User: The target is a VOC family protein from Micrococcaceae: MGQVSIRYIVNDVDAAIGFYVGLLGFAEVMHPAPGFAMLSRGPLRLLLSAPGATDASGAPGGGGHALADGTLPTPGGWNRFSLQVEDVAAQAARLAAAGVVLRTGVINGVGGRQVLVEDPSGNLVELFEPALPEAAE

The starting antibody Fv, with each chain numbered sequentially and its residues prefixed H: (heavy) or L: (light), is: VH: QVQLQQSGAELMKPGASVKISCKSTGYDFTDLVMEWIKQRPGHGLEWIGEIFPGFGMTNYNEKFKGKATFTADTSSNTAYMQLSSLTFEDSAVYYCARHSVEGGIRAMAYWGQGTSVTVSS VL: DIVMTQSPSSLSASLGGRVTITCKASQDIYMRLGWYQHRPGKGPRLLIHYGKELQPGIPSRFSGGGSGRDYSFNISNLEPEDIATYYCLQFYYSSTFGGGTKLEIK

Advisor: Every structure and binding outcome here comes from prediction, not measurement.

User: H:Val33 in CDR-H1 rests against target Val29 and Met30, and H:Met57 in CDR-H2 against Met30, Phe36 and Met38. Is H:V33P + H:M57I a help, a hindrance, or neither?

Advisor: Neither, really, as predicted, so the starting design stays. H:Pro33 keeps only Val29 and H:Ile57 only Met30, while H:Arg106 gains a salt bridge to target Glu28 that may offset the lost packing.

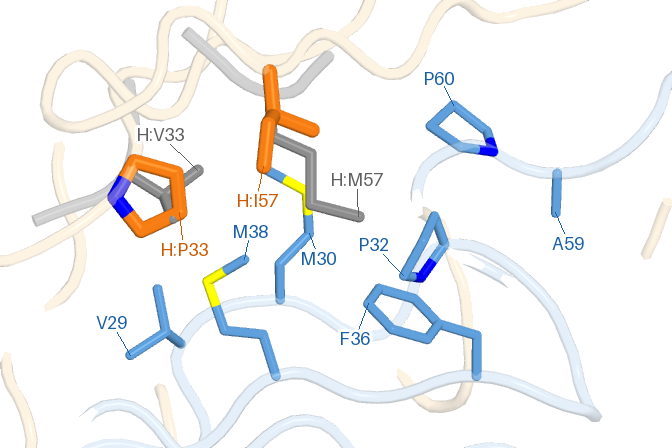
H:V33P + H:M57I near target Val29, Met30, Phe36 and Met38, with old side chains gray, new ones orange and target residues blue. Dashes in these pictures mark polar contacts in a single prediction; some don't hold up in repeat predictions, and the text doesn't count them.

User: L:Tyr30 in CDR-L1 grazes target Asp14, and L:Ser94 in CDR-L3 hydrogen-bonds to the backbone of His31 and Pro32. Would L:Y30F + L:S94M make a stronger or weaker binder?

Advisor: Weaker, by prediction. No reliable bound arrangement emerges, so the new contacts are unknown. Losing the serine hydroxyl that bonds to Pro32 is one possible cause.

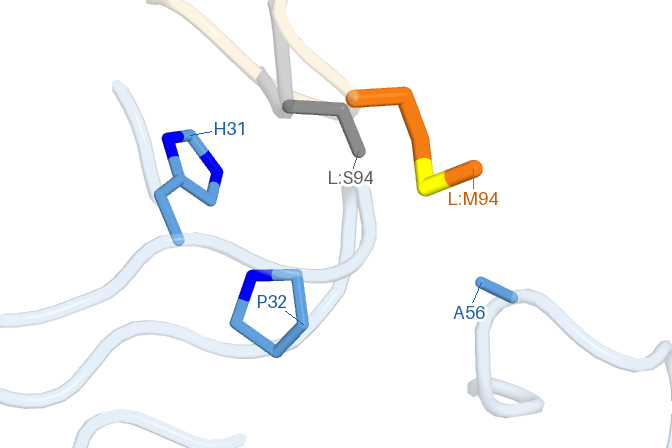
L:S94M beside target His31, Pro32 and Ala56.

User: H:Ile51 in CDR-H2 just reaches target Met30, while L:Tyr93 in CDR-L3 lies against His31, Ala33 and Pro34. Is H:I51L + L:Y93K an improvement over the best design so far?

Advisor: No, it's predicted to be a large step backward, with no dependable placement on the target. A flexible, charged lysine may be a poor substitute for a flat ring, though H:I51L could contribute.

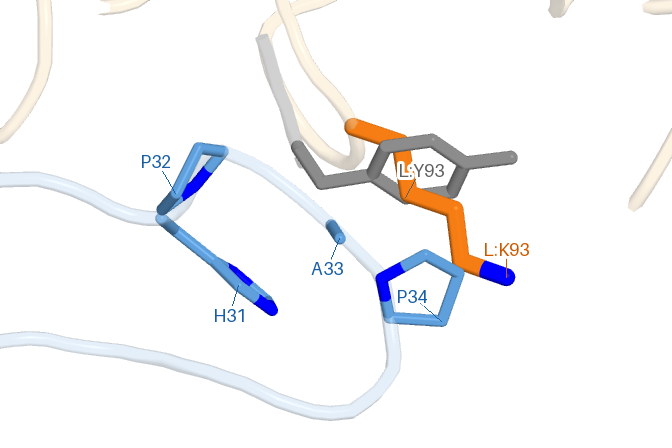
L:Y93K laid onto the earlier design's pose, near target His31, Ala33 and Pro34.

User: L:Tyr92 in CDR-L3 contacts target Asp14 and His31, hydrogen-bonding to the first and, through its backbone, to the second. I'm thinking about H:I51P + L:Y92F. Worth it?

Advisor: Probably not; binding is predicted to fall sharply, and the complex is too uncertain to read. Phenylalanine lacks a hydroxyl to offer Asp14, and proline may distort the base of CDR-H2.

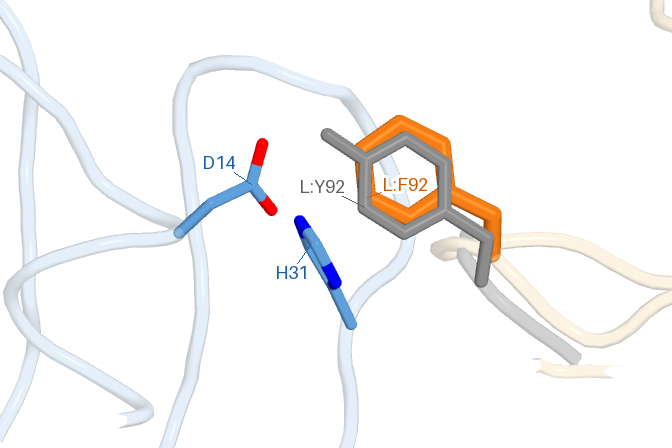
L:Y92F laid onto the earlier design's pose, near target Asp14 and His31.

User: What is the expected outcome of L:Y30W + L:S94R, replacing the tyrosine near target Asp14 and the serine bonded to His31 and Pro32?

Advisor: Probably much diminished binding. The antibody finds no convincing position. Arginine may be too large where the two backbones meet, although tryptophan adds bulk too.

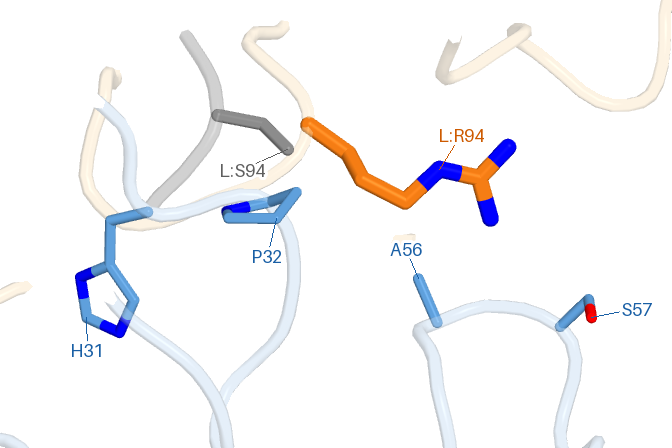
L:S94R beside target His31, Pro32, Ala56 and Ser57.

User: H:Asn59 in CDR-H2 leans on target Pro32, which L:Ser94 also holds. What's your verdict on H:N59M + L:S94L?

Advisor: A major hindrance, according to the prediction, with no trustworthy contacts to inspect. Every larger replacement for L:Ser94 has accompanied a loss, suggesting that a small polar residue suits this spot, though none is tested alone.

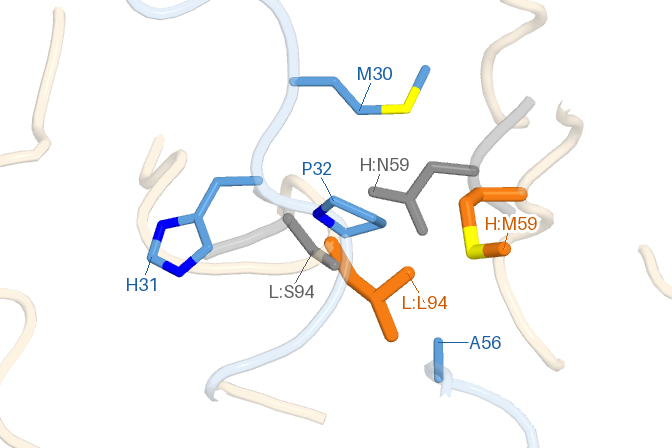
H:N59M + L:S94L near target Met30, His31 and Pro32.

User: H:Phe52 in CDR-H2 meets target Val29, Met38 and Arg45, and L:Tyr93 covers His31, Ala33 and Pro34. Would H:F52Y + L:Y93F bind more strongly or more weakly?

Advisor: Neither; predicted binding is comparable, so the starting design remains. Both new rings keep their partners, and H:Asn59 adds contact with Met30. The ring at L:93 appears to matter more than its hydroxyl.

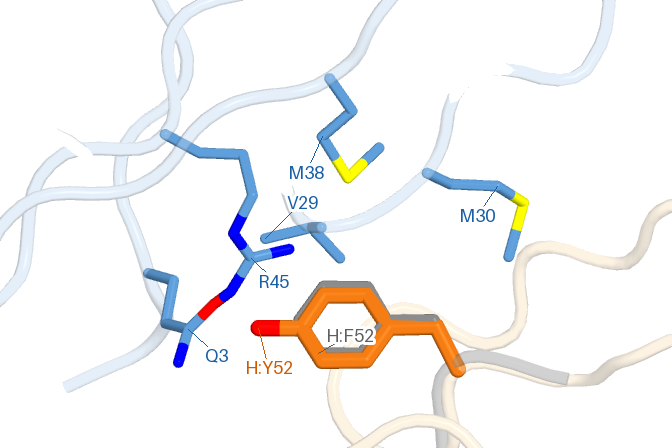
H:F52Y among target Val29, Met30, Met38 and Arg45.

User: H:Phe55 in CDR-H2 sits against target Met38 and Arg45, and L:Tyr92 against Asp14 and His31. Does H:F55M + L:Y92H improve on the best design so far?

Advisor: Yes, it's a predicted improvement, and both mutations carry forward. H:Met55 keeps the same partners, while L:His92 retains only the backbone hydrogen bond to His31 in this model. Flexible methionine may fit more comfortably, but the contacts don't explain the gain or show which mutation supplies it.

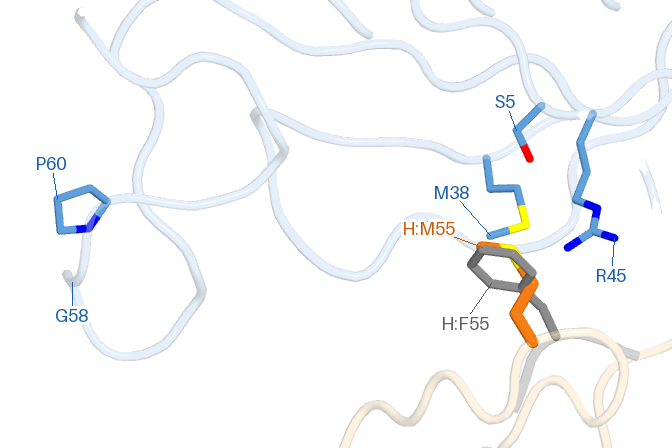
H:F55M beside target Met38 and Arg45.

User: In CDR-H1, H:Asp31 now hydrogen-bonds to target Gln3, and H:Val33 touches Val29 and Met30. Is H:D31E + H:V33L worth making?

Advisor: Probably not; binding is predicted to fall. H:Glu31 only brushes Gln3, and H:Leu33 keeps Met30 but loses Val29. Both mutations preserve the chemistry while lengthening the side chain, so shape may be the problem.

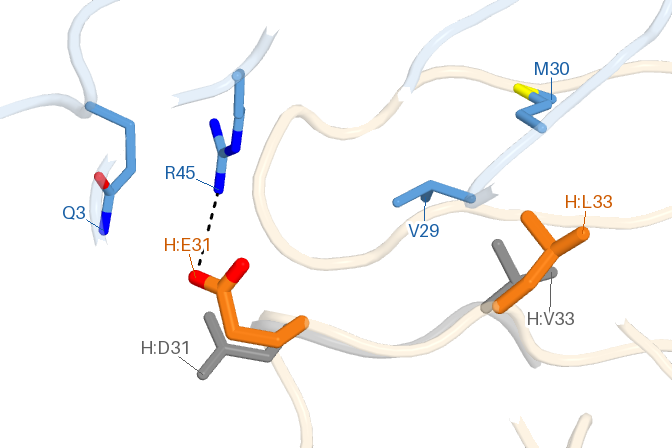
H:D31E + H:V33L near target Gln3, Val29, Met30 and Arg45.

User: With H:Asn59 on target Pro32 and L:Tyr93 on His31, Ala33 and Pro34, what should I expect from H:N59Y + L:Y93R?

Advisor: Expect diminished binding. H:Tyr59 reaches Met30 and Ala59 as well as Pro32, but L:Arg93 loses His31. The added heavy-chain contacts may not make up for removing the light-chain ring.

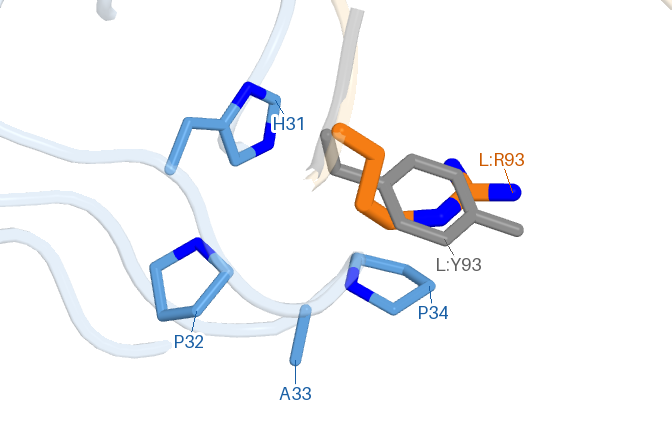
L:Y93R beside target His31, Pro32, Ala33 and Pro34.

User: L:Arg32 in CDR-L1 skims target Ile17 and Glu28. Does L:R32M + L:Y93L, which also replaces the ring over His31, help or hinder?

Advisor: It's predicted to hinder. Both new residues keep the old partners. In CDR-H3, H:Gly104 loses a backbone hydrogen bond with Glu28, while H:Arg106 gains a bond to the Val29 backbone. Removing a positive charge near Glu28 could be costly, as could exchanging a flat ring for branched leucine.

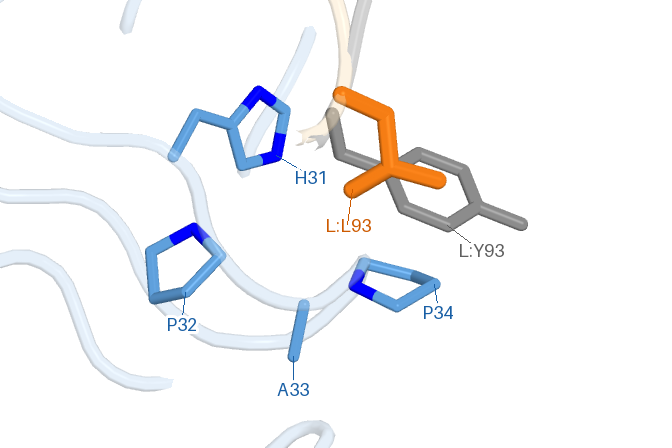
L:Y93L near target His31, Ala33 and Pro34.

User: H:Met57 spans target Met30, Phe36 and Met38, and L:Tyr93 still covers His31, Ala33 and Pro34. Would you call H:M57V + L:Y93Q stronger or weaker?

Advisor: Far weaker, as modelled. H:Val57 reaches only Met30, and L:Gln93 loses His31. Isoleucine at H:57 gives up the same contacts in a mutant that holds level, so suspicion leans toward the missing ring, without isolating it.

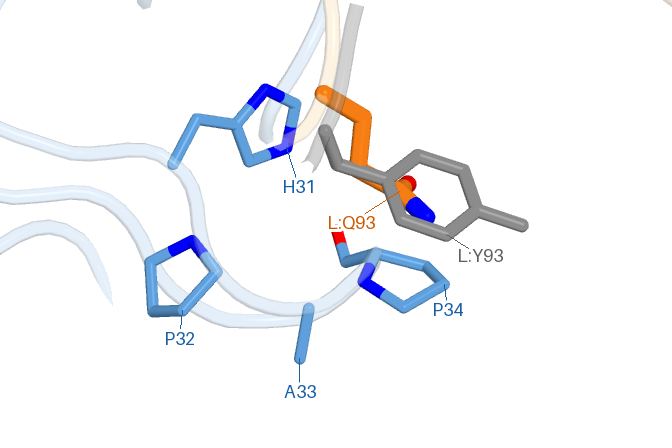
L:Y93Q alongside target His31, Ala33 and Pro34.

User: Neither H:Asp28 in CDR-H1 nor L:Lys52 in CDR-L2 touches the target consistently. Is H:D28G + L:K52S an improvement over the best design so far?

Advisor: Yes, predicted binding improves, and both mutations are kept. The new residues make no lasting contact either, although H:Phe52 now also meets target Met30. Altered loop flexibility or charge might act indirectly, but the cause is unclear.

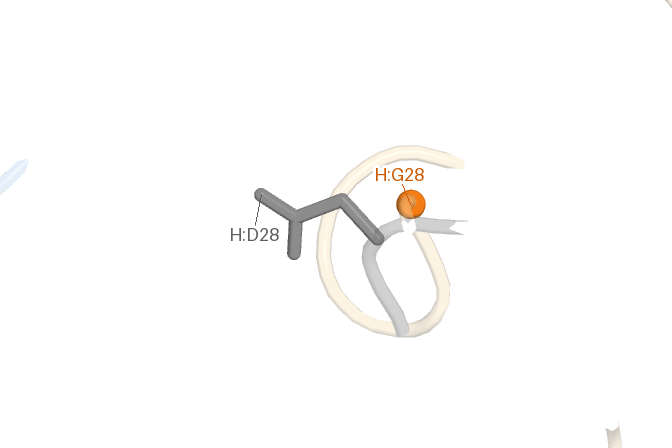
H:D28G, with no target residue close enough to be drawn.

User: I'm considering H:F52M + L:Y93S, replacing the ring on target Val29, Met30, Met38 and Arg45 and the one on His31, Ala33 and Pro34. Worth it?

Advisor: Probably not; a steep drop in binding is predicted, with no well-defined complex. Serine is probably too small to cover the surface beneath L:Tyr93, and the methionine's share can't be separated.

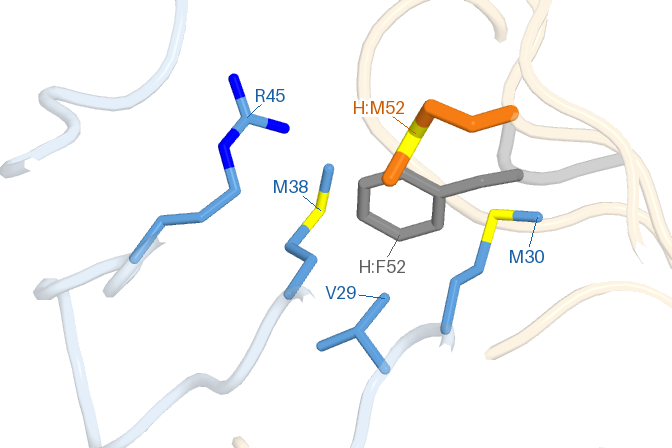
H:F52M among target Val29, Met30, Met38 and Arg45.

User: H:Phe52 has those same partners, while H:His99 in CDR-H3 has no consistent one. What is the expected outcome of H:F52L + H:H99N?

Advisor: Improved binding is expected, and both mutations carry forward. H:Leu52 keeps Val29 and Met38, and H:Asn99 lightly touches Val29. Elsewhere, framework H:Lys65 gains contact with target Ser57, and H:Val101 with Ala27. The smaller side chains may let the heavy chain settle differently, and H:52 apparently need not be aromatic.

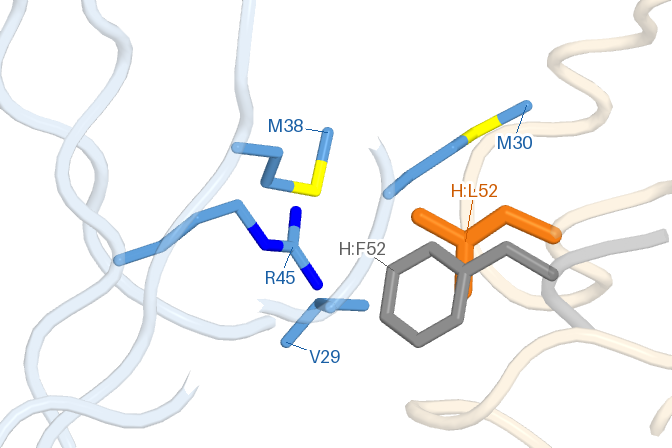
H:F52L near target Val29, Met30, Met38 and Arg45.

User: In CDR-L3, L:Phe91 grazes target Glu28, and L:Tyr93 lies on His31, Ala33 and Pro34. Is L:F91G + L:Y93S a help, a hindrance, or neither?

Advisor: A large predicted hindrance, leaving the binding position unresolved. Removing both rings may take away support for the loop as well as its contact surface.

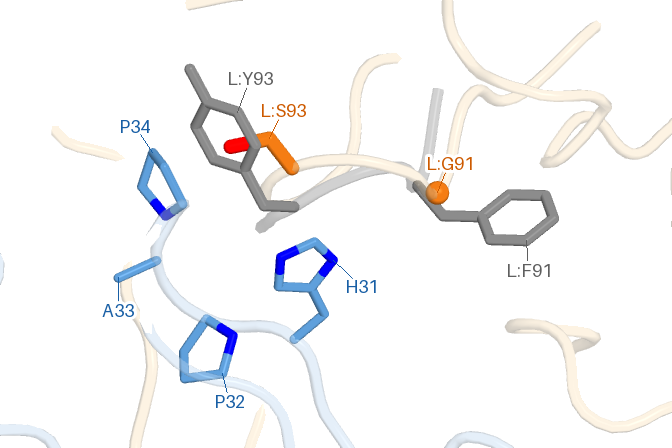
L:F91G + L:Y93S with target His31, Pro32, Ala33 and Pro34.

User: H:Val33 touches target Val29 and Met30, while H:Ser100 in CDR-H3 makes no stable contact. Would H:V33L + H:S100D give a stronger or weaker binder?

Advisor: Much weaker, by prediction. H:Leu33 again loses Val29, and H:Asp100 finds no steady partner. The contacts of H:Lys65 with Ser57 and H:Val101 with Ala27 disappear, as does the backbone bond between H:Gly104 and Glu28. Leucine may push the heavy chain out of place, and the added negative charge may be unwelcome in a loop facing Glu28.

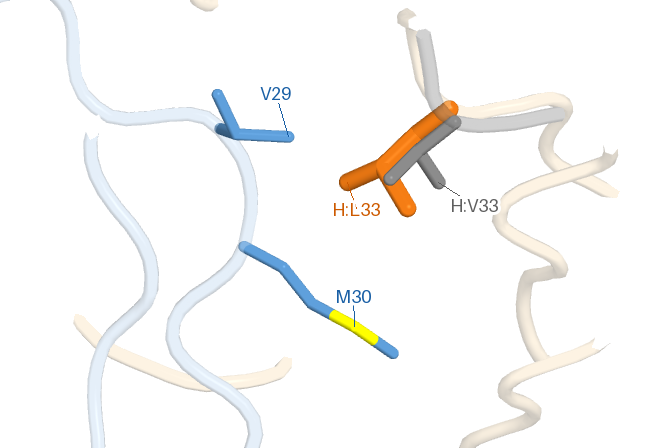
H:V33L beside target Val29 and Met30.

User: Which design is best overall?

Advisor: The one carrying H:D28G + H:F52L + H:F55M + H:H99N + L:K52S + L:Y92H. It is predicted to bind far better than the start, and its interface is modelled with confidence.

Its sequence is: VH: QVQLQQSGAELMKPGASVKISCKSTGYGFTDLVMEWIKQRPGHGLEWIGEILPGMGMTNYNEKFKGKATFTADTSSNTAYMQLSSLTFEDSAVYYCARNSVEGGIRAMAYWGQGTSVTVSS VL: DIVMTQSPSSLSASLGGRVTITCKASQDIYMRLGWYQHRPGKGPRLLIHYGSELQPGIPSRFSGGGSGRDYSFNISNLEPEDIATYYCLQFHYSSTFGGGTKLEIK

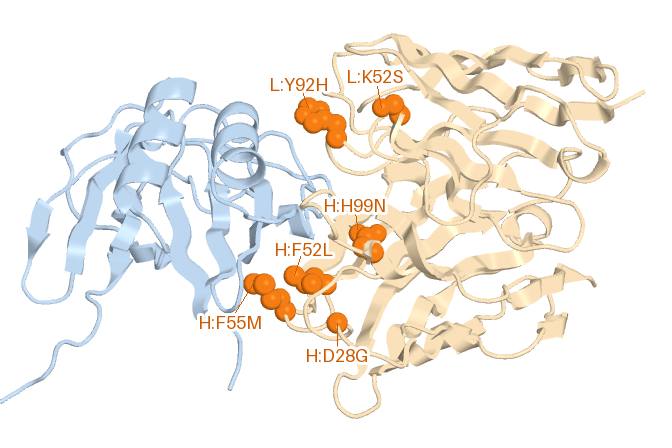
The whole final complex, with the target pale blue, the binder pale orange and side chains that differ from the start as orange spheres.

User: What does this target want from a binder?

Advisor: The predictions favor hydrophobic packing around target Val29, Met30, Phe36 and Met38, supplied by compact H:Val33, H:Leu52 and the flexible H:Met55 and H:Met57. Along His31 to Pro34, they favor an aromatic ring at L:93, either tyrosine or phenylalanine, and a small serine at L:94 that bonds to the target backbone.

Polar contacts complete the final model. H:Arg106 and L:Arg32 form salt bridges with target Glu28, whose backbone pairs with that of H:Gly104. H:Asp31 forms a salt bridge with Arg45, and L:His92 hydrogen-bonds to both Asp14 and His31.

Because the mutations all come in pairs, preferences at single positions remain inferences. With that limit, the predictions argue against nonaromatic residues at L:93, larger ones at L:94, leucine at H:33, and removing positive or adding negative charge in the loops facing Glu28.